# Designing a nanobody against LolB

The target is the outer-membrane lipoprotein LolB from Betaproteobacteria.

Target sequence: MAEVATKCCARARHAASALALLIAACASLPPVTGTRSYEGRFSLFVSAVDRHETATGRFELTVDGPKMTLDLSTPLGTTVARVQSGPAGARLTVPSSAGLRTEEGSDPETLSLRVLGWTLPASGLADWIEGRPSPGRPYRLDSDENGASGLEQDGWTIRFERRSADGSIGRIDMTRAQQGGAPAVSLRVVLDSQAGS

Starting nanobody, numbered sequentially along the chain: EVQLVESGGGVVQPGGSLRLSCAASGSVSDIIVTAWYRQAPGKQRELVALISGNGPTKSADSVKGRFTISRVNAKDTVYLQMNSLRPEDTALYYCYMYDDDDEGTYSYWGQGTLVTVSS

Predicted complex (target, then binder):
């Protein structure tokens, strides 16, 4: 059907394979429970030397102690990618012709680059979404009278946009420059007003 | 109805400089990325430089050190300063914006401005 043509039209070797989601339209993963959860929409821009790819959809981030699960899905709820990370390493679940397949690795960034063709900012996200750096790694934090406004960590440049109503973080823009063979990535997440206070 | 309008193209000798500008002719809300692309005759369109909405920039290796992308703060205008121009920089230069607002995400392309570098 037309979804196969969509896969063929995406020439970039990276984002297209991750976004061949419509093939697995009935395949979705059960929700993961955790201590904290965040959800909303995402907008992705991935830039290689001569072209770019874009994608939009929904995200859900679930945090349970040192473990985190990041779900990216189409607007209709079909799984794009699930990244799970913890002390034992990382797992990435993506669509395949047989439904879903899971890949394993030491960390979510290396794994996402290998499997998706672009680096997903998963290791720091559980802290960044709260407006703070991840502990134990170098960072540079910019703050104003309302809290964190910018952060650089792990090769990402991060900006926080706060809601005028209560000062809570409503949007996070994460940008990574092209490095070596890894494409440049801009990922925006817009949080639903479910979290916060 | 957002339209991107490029300007500043022209004919210049090798080693010369040009400054391209790109302006949006409408309301854009939350630019994720603005970029300059170029397409030389018989070649595929390629990225020249980009600037993300939160500030970071990237330039293609072929133009690093010679081309600088910049943005006027709070405006929808982006510039490409091109120095030390070479004949291989001859191309049609396009502006691109990737925008995201409460209504959705949008990609906008300009019509292009021609840069010719010849002696």
């Amino acid at each position: 059907m037309a979804e196969v043509a969509t896969k063929c039209c995406a020439r970039a070797r990276h984002a297209a394979s991750a976004l061949a989601l419509l093939i697995a339209a009935c395949a979705s993963l059960p929700p993961v429970t955790g201590t904290r959860s965040y959800e909303g929409r995402f907008s992705l821009f991935v830039s290689a030397v001569d072209r770019h790819e874009t994608a939009t959809g929904r995200f859900e981030l679930t945090v349970d102690g040192p473990k985190m699960t990041l779900d990216l899905s189409t607007p209709l709820g079909t799984t794009v990618a699930r990244v799970q990370s913890g002390p034992a390493g990382a797992r990435l679940t993506v669509p395949s012709s047989a439904g879903l397949r899971t890949e394993e690795g030491s960390d979510p960034e290396t794994l996402s680059l290998r499997v998706l063709g672009w680096t997903l900012p998963a290791s720091g996200l559980a802290d960044w979404i709260e407006g703070r750096p991840s502990p134990g790694r170098p960072y540079r934090l910019d703050s104003d009278e309302n809290g964190a406004s910018g952060l650089e960590q792990d090769g990402w440049t991060i900006r926080f946009e706060r809601r005028s109503a209560d000062g809570s973080i409503g949007r996070i823009d994460m940008t990574r420059a092209q490095q070596g063979g890894a494409p440049a990535v801009s990922l925006r997440v817009v949080l639903d007003s479910q979290a916060g206070s | 109805e957002v339209q991107l309008v490029e300007s500043g193209g022209g004919v210049v000798q090798p080693g010369g400089s040009l400054r391209l500008s790109c302006a949006a002719s409408g309301s854009v809300s939350d630019i994720i990325v603005t970029a300059w692309y170029r397409q030389a005759p018989g070649k595929q369109r390629e990225l020249v430089a980009l600037i993300s909405g939160n500030g970071p920039t990237k330039s293609a290796d072929s133009v690093k050190g010679r081309f600088t992308i910049s943005r006027v703060n709070a405006k929808d205008t982006v510039y490409l300063q091109m120095n030390s121009l070479r004949p291989e920089d001859t191309a049609l230069y396009y502006c691109y914006m990737y925008d995201d607002d409460d209504e959705g995400t949008y990609s906008y392309w300009g019509q292009g401005t021609l840069v010719t570098v010849s002696s």

All structures and effects on binding described here come from prediction, not from laboratory experiments.

## Y98D

The Y98D form of the binder is predicted to grip the target far less tightly. In the template, the best design so far, CDR3 residue Y98 packs against target F45 and T54 and hydrogen-bonds to the backbone of target L44. With aspartate, no reliable pose emerges. A short, charged side chain probably cannot cover this greasy patch.

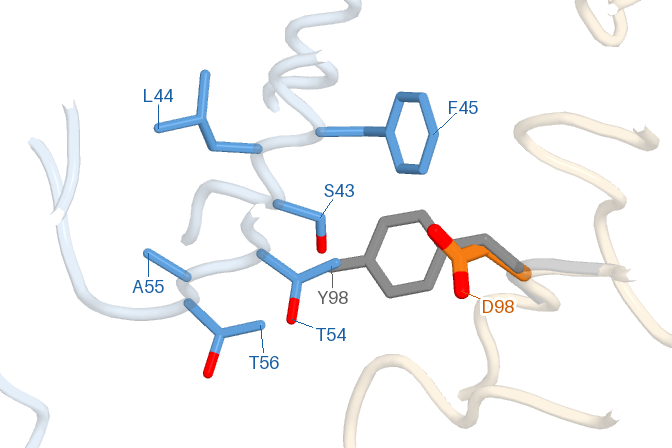
Y98D laid onto the earlier pose near target L44, F45 and T54, with the old side chain gray, the new one orange and target residues blue. Throughout, dashed lines are the polar contacts of just the one model drawn; the text counts only contacts that most of the models share.

## D100N

D100N gives a much worse predicted binder. D100, in CDR3, forms salt bridges with target R41 and R188 and a hydrogen bond with target S43. Asparagine is similar in size but neutral, and the candidate has no dependable placement, suggesting that the charge matters.

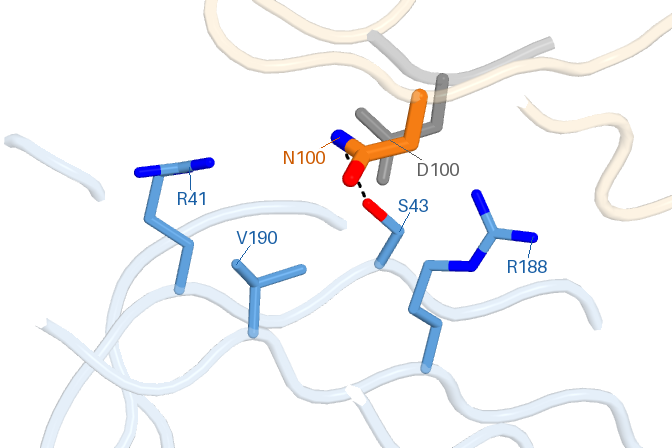
D100N beside target R41, S43 and R188.

## D30R

Owing to D30R, the modelled complex weakens sharply. D30, in CDR1, forms a salt bridge with target R171, while its backbone hydrogen-bonds to target R188. The candidate's pose is uncertain, plausibly because these arginines repel another positive charge.

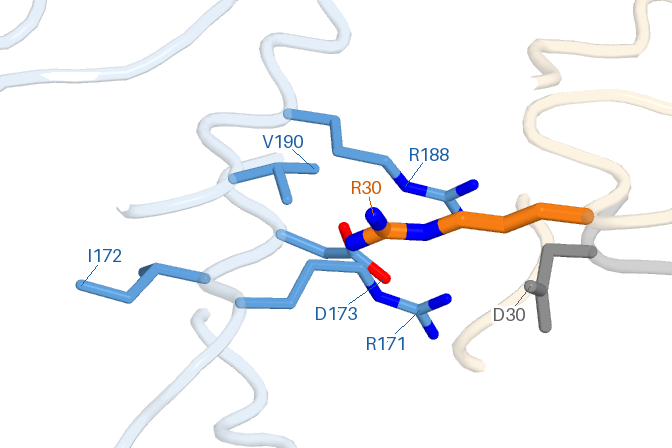
D30R laid onto the earlier pose near target R171 and R188.

## T105D

The T105D form is expected to hold the target much more loosely. T105, in CDR3, rests against target T56, and with aspartate the binder finds no convincing pose. Trading a methyl-bearing side chain for a charge that prefers water may spoil this contact.

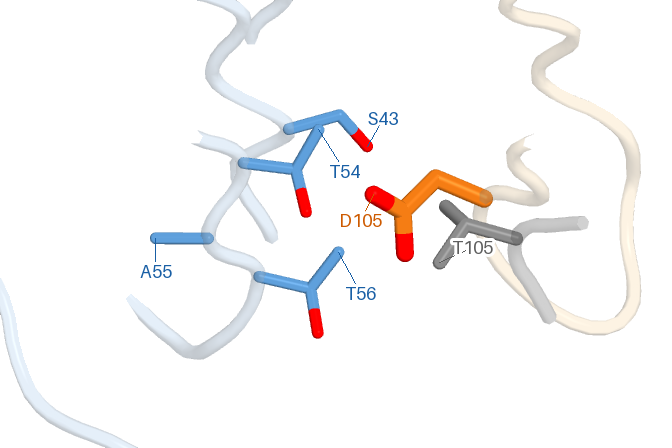
T105D near target T54 and T56.

## I31V

I31V makes a better predicted binder. This CDR1 residue only grazes target R188, before and after losing a carbon. The only other change brings binder D30 near the like-charged target D173, so the contacts do not explain the gain. I31V joins the template.

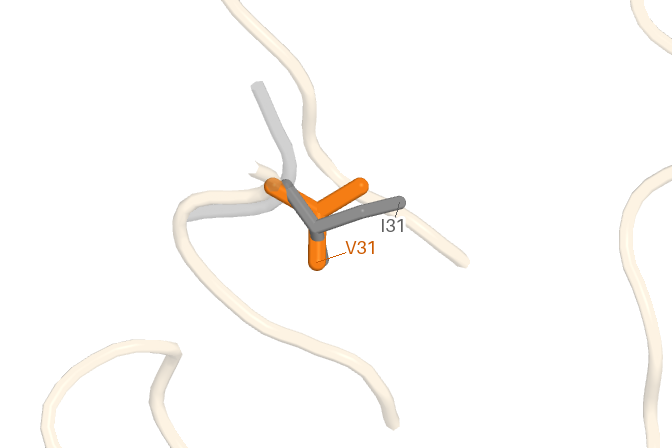
I31V, with no target residue close enough to be drawn.

## Y98H

With Y98H, the computed complex becomes far weaker. Tyrosine here lies against target S43, L44, F45 and T54, whereas histidine yields no trustworthy pose. Its smaller, more polar ring is probably a poor match for this surface.

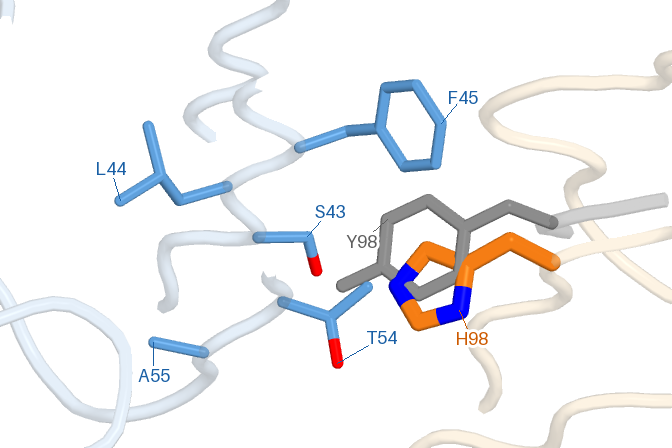
Y98H beside target S43, L44, F45 and T54.

## T57I

The T57I form is predicted to grip more tightly. T57, in CDR2, has no lasting contact with the target. Isoleucine packs against target A177 and A184, and its backbone hydrogen-bonds to that of target Q178. Binder P56 leaves target T157, and binder D30 moves away from the acidic target E161 and D173. A larger nonpolar side chain seems to anchor CDR2 on the alanines, and T57I is carried forward.

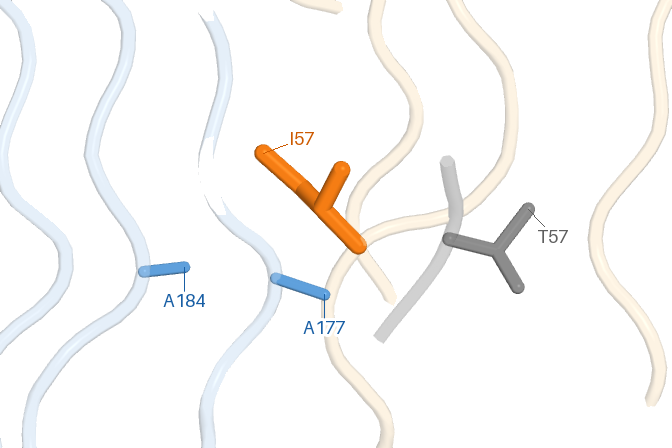
T57I beside target A177 and A184.

## G53A

G53A gives a worse binder in the prediction. G53, in CDR2, has no consistent target contact, and alanine merely brushes target R188. Binder S52 and K58 gain hydrogen bonds to target S186 and Q178, but binder I57 loses its hold on target A177, Q178 and A184, and binder D30 nears target E161. The added methyl may shift the loop, so glycine stays.

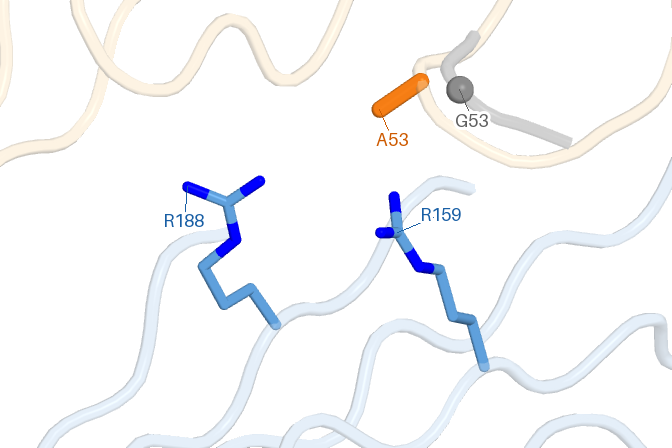
G53A near target R159 and R188.

## K58A

Owing to K58A, the modelled complex strengthens. In the template, K58 of CDR2 hydrogen-bonds to target S47 and the backbone of target A48, and packs against target Q178. Alanine keeps only the packing, while binder framework residue L47 gains a backbone-to-backbone hydrogen bond with target V49. Removing the long lysine may let the backbones approach each other. K58A enters the template.

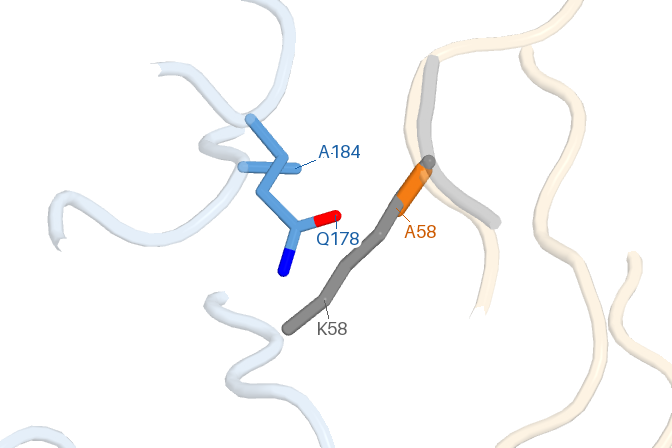
K58A near target Q178 and A184, with the old binder laid onto the new pose.

## G53A on the template carrying A58

This time, the G53A form is predicted to grip about as tightly as the template. Either residue hydrogen-bonds to target R159 through its backbone. Binder N54 trades packing on target R159 for target T175, and binder D30 packs against target R171. The I57 contacts survive, which may explain why the same substitution now costs nothing. The template keeps glycine.

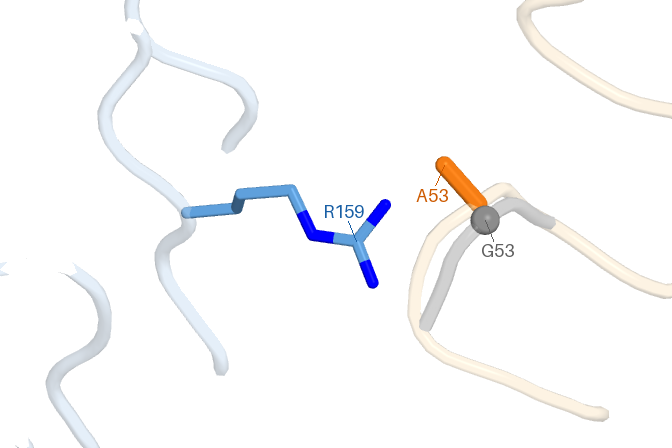
G53A beside target R159.

## S52T

S52T makes a far worse predicted binder. S52, in CDR2, only skims target T175. Threonine packs against it, and binder D100 gains a hydrogen bond to target S43, but binder I57 loses its contacts with target A177, Q178 and A184. A branch so near the backbone may push CDR2 out of position.

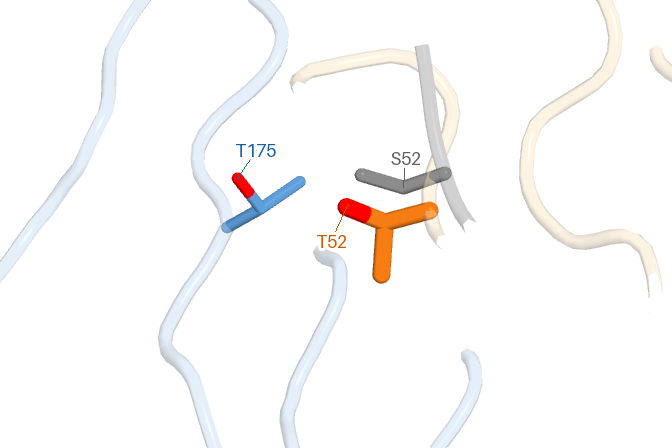
S52T beside target T175.

## S52V

With S52V, the computed complex weakens greatly. Valine packs against target T175 and S186, and binder Y98 and D100 gain contacts with target L44 and S43, respectively. However, binder N54 loses its packing on target T157 and R159, and binder D30 its backbone bond to target R188. Valine branches like threonine, so both results suggest a site too tight for that shape.

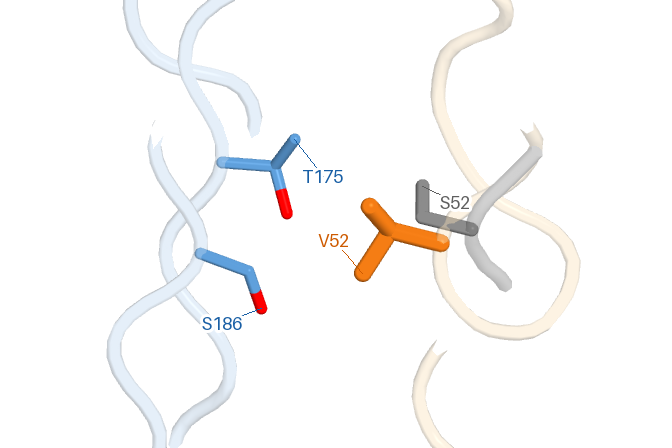
S52V beside target T175 and S186.

## Y98L

The Y98L form is expected to hold the target about as tightly. Leucine gives up the hydrogen bond to target L44 but still packs against target F45 and T54, while binder N54 gains packing on target T175. Given the aspartate and histidine results, nonpolar bulk appears to matter more here than the ring or hydroxyl. The template retains tyrosine.

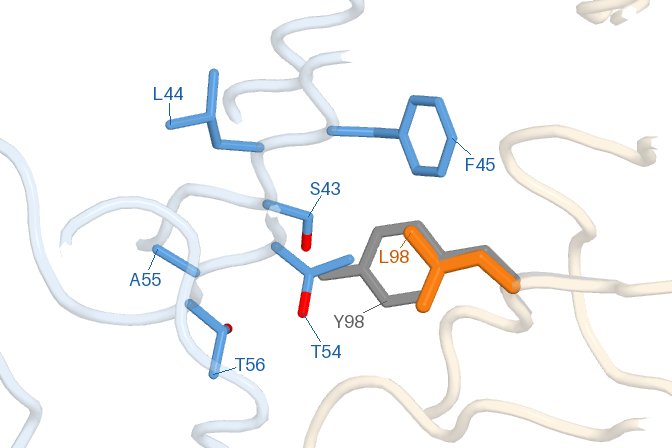
Y98L beside target L44, F45 and T54.

## V33I

V33I brings essentially no change in predicted binding. V33, in CDR1, packs against target F45. Isoleucine preserves that contact and also reaches target S186, so the extra carbon seems to fit without helping. Valine stays.

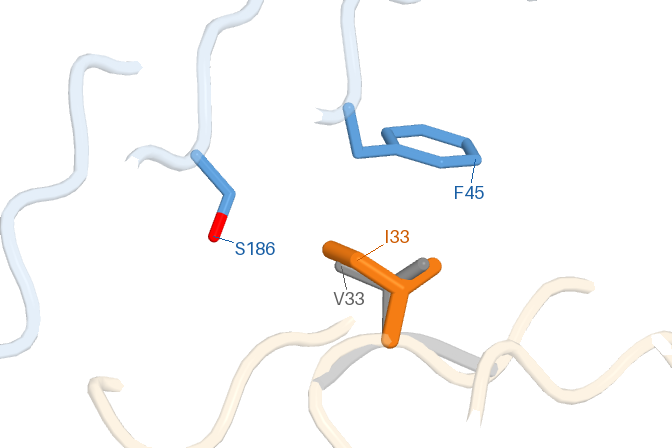
V33I beside target F45 and S186.

## Y98P

Owing to Y98P, the modelled complex is much weaker. Proline still meets target F45 but loses the packing on target T54 and the bond to target L44. Binder L47 and Y96 also lose hydrogen bonds to target V49 and H52, and binder N54 slips off target R159. Although nonpolar, proline is short and constrains the backbone, which could explain the wider disruption.

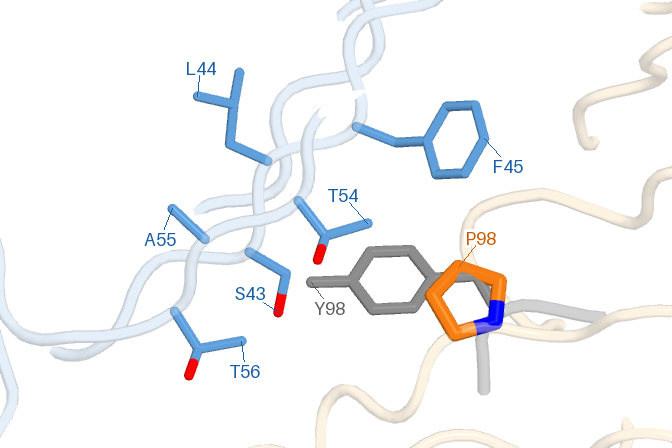
Y98P near target L44, F45 and T54.

## D30Q

The D30Q form is predicted to grip about as tightly. Glutamine replaces the salt bridge to target R171 with a hydrogen bond and packing, and keeps the backbone bond to target R188. It also removes the like-charge pairing with target E161, though binder N54 loses packing on target R159. These changes may cancel, suggesting that D30R suffers from what arginine adds more than from the missing acid. The template keeps D30.

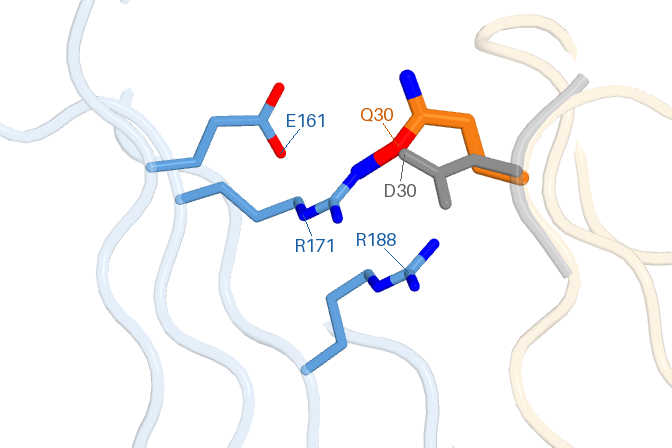
D30Q near target E161, R171 and R188.

## The final design

The best design overall is I31V/T57I/K58A. It is predicted to bind far better than the starting nanobody, and its interface is modelled with confidence.

Final sequence: EVQLVESGGGVVQPGGSLRLSCAASGSVSDVIVTAWYRQAPGKQRELVALISGNGPIASADSVKGRFTISRVNAKDTVYLQMNSLRPEDTALYYCYMYDDDDEGTYSYWGQGTLVTVSS

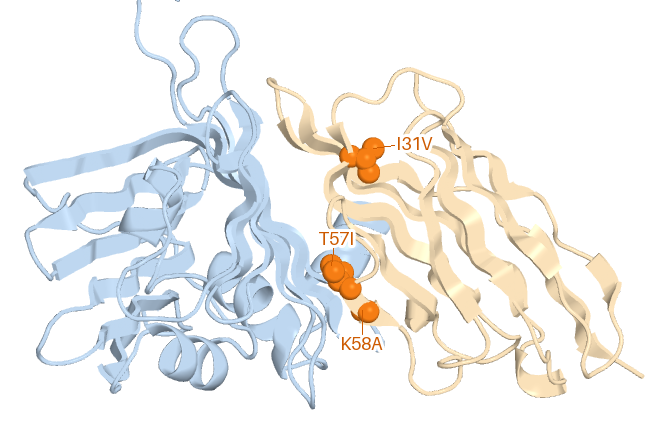
The final complex, with the target pale blue, the binder pale orange and the side chains of I31V/T57I/K58A as orange spheres.

## What LolB wants from a binder

The predictions favor nonpolar cover for target F45, supplied by binder V33, L50, Y96 and Y98. Position 98 accepts tyrosine or leucine, but not aspartate, histidine or proline, and position 33 takes valine or isoleucine. Nearby, binder Y37, Y96 and W109 surround target H52, though substitutions there are untested.

Among the polar contacts, the predictions favor an acid at binder position 100, facing target R41 and R188. Position 30, facing target R171, can be aspartate or glutamine, while arginine is best avoided. At position 105, threonine suits target T56 far better than aspartate does.

In CDR2, the modelled complexes prefer isoleucine at 57, against target A177 and A184, and alanine over lysine at 58. Position 52 does best with serine and poorly with branched threonine or valine, while alanine at 53 is at best neutral. Valine at 31 in CDR1 also helps, for unclear reasons. Throughout, a new contact is a poor guide on its own, since it can come at the expense of those its neighbors already make.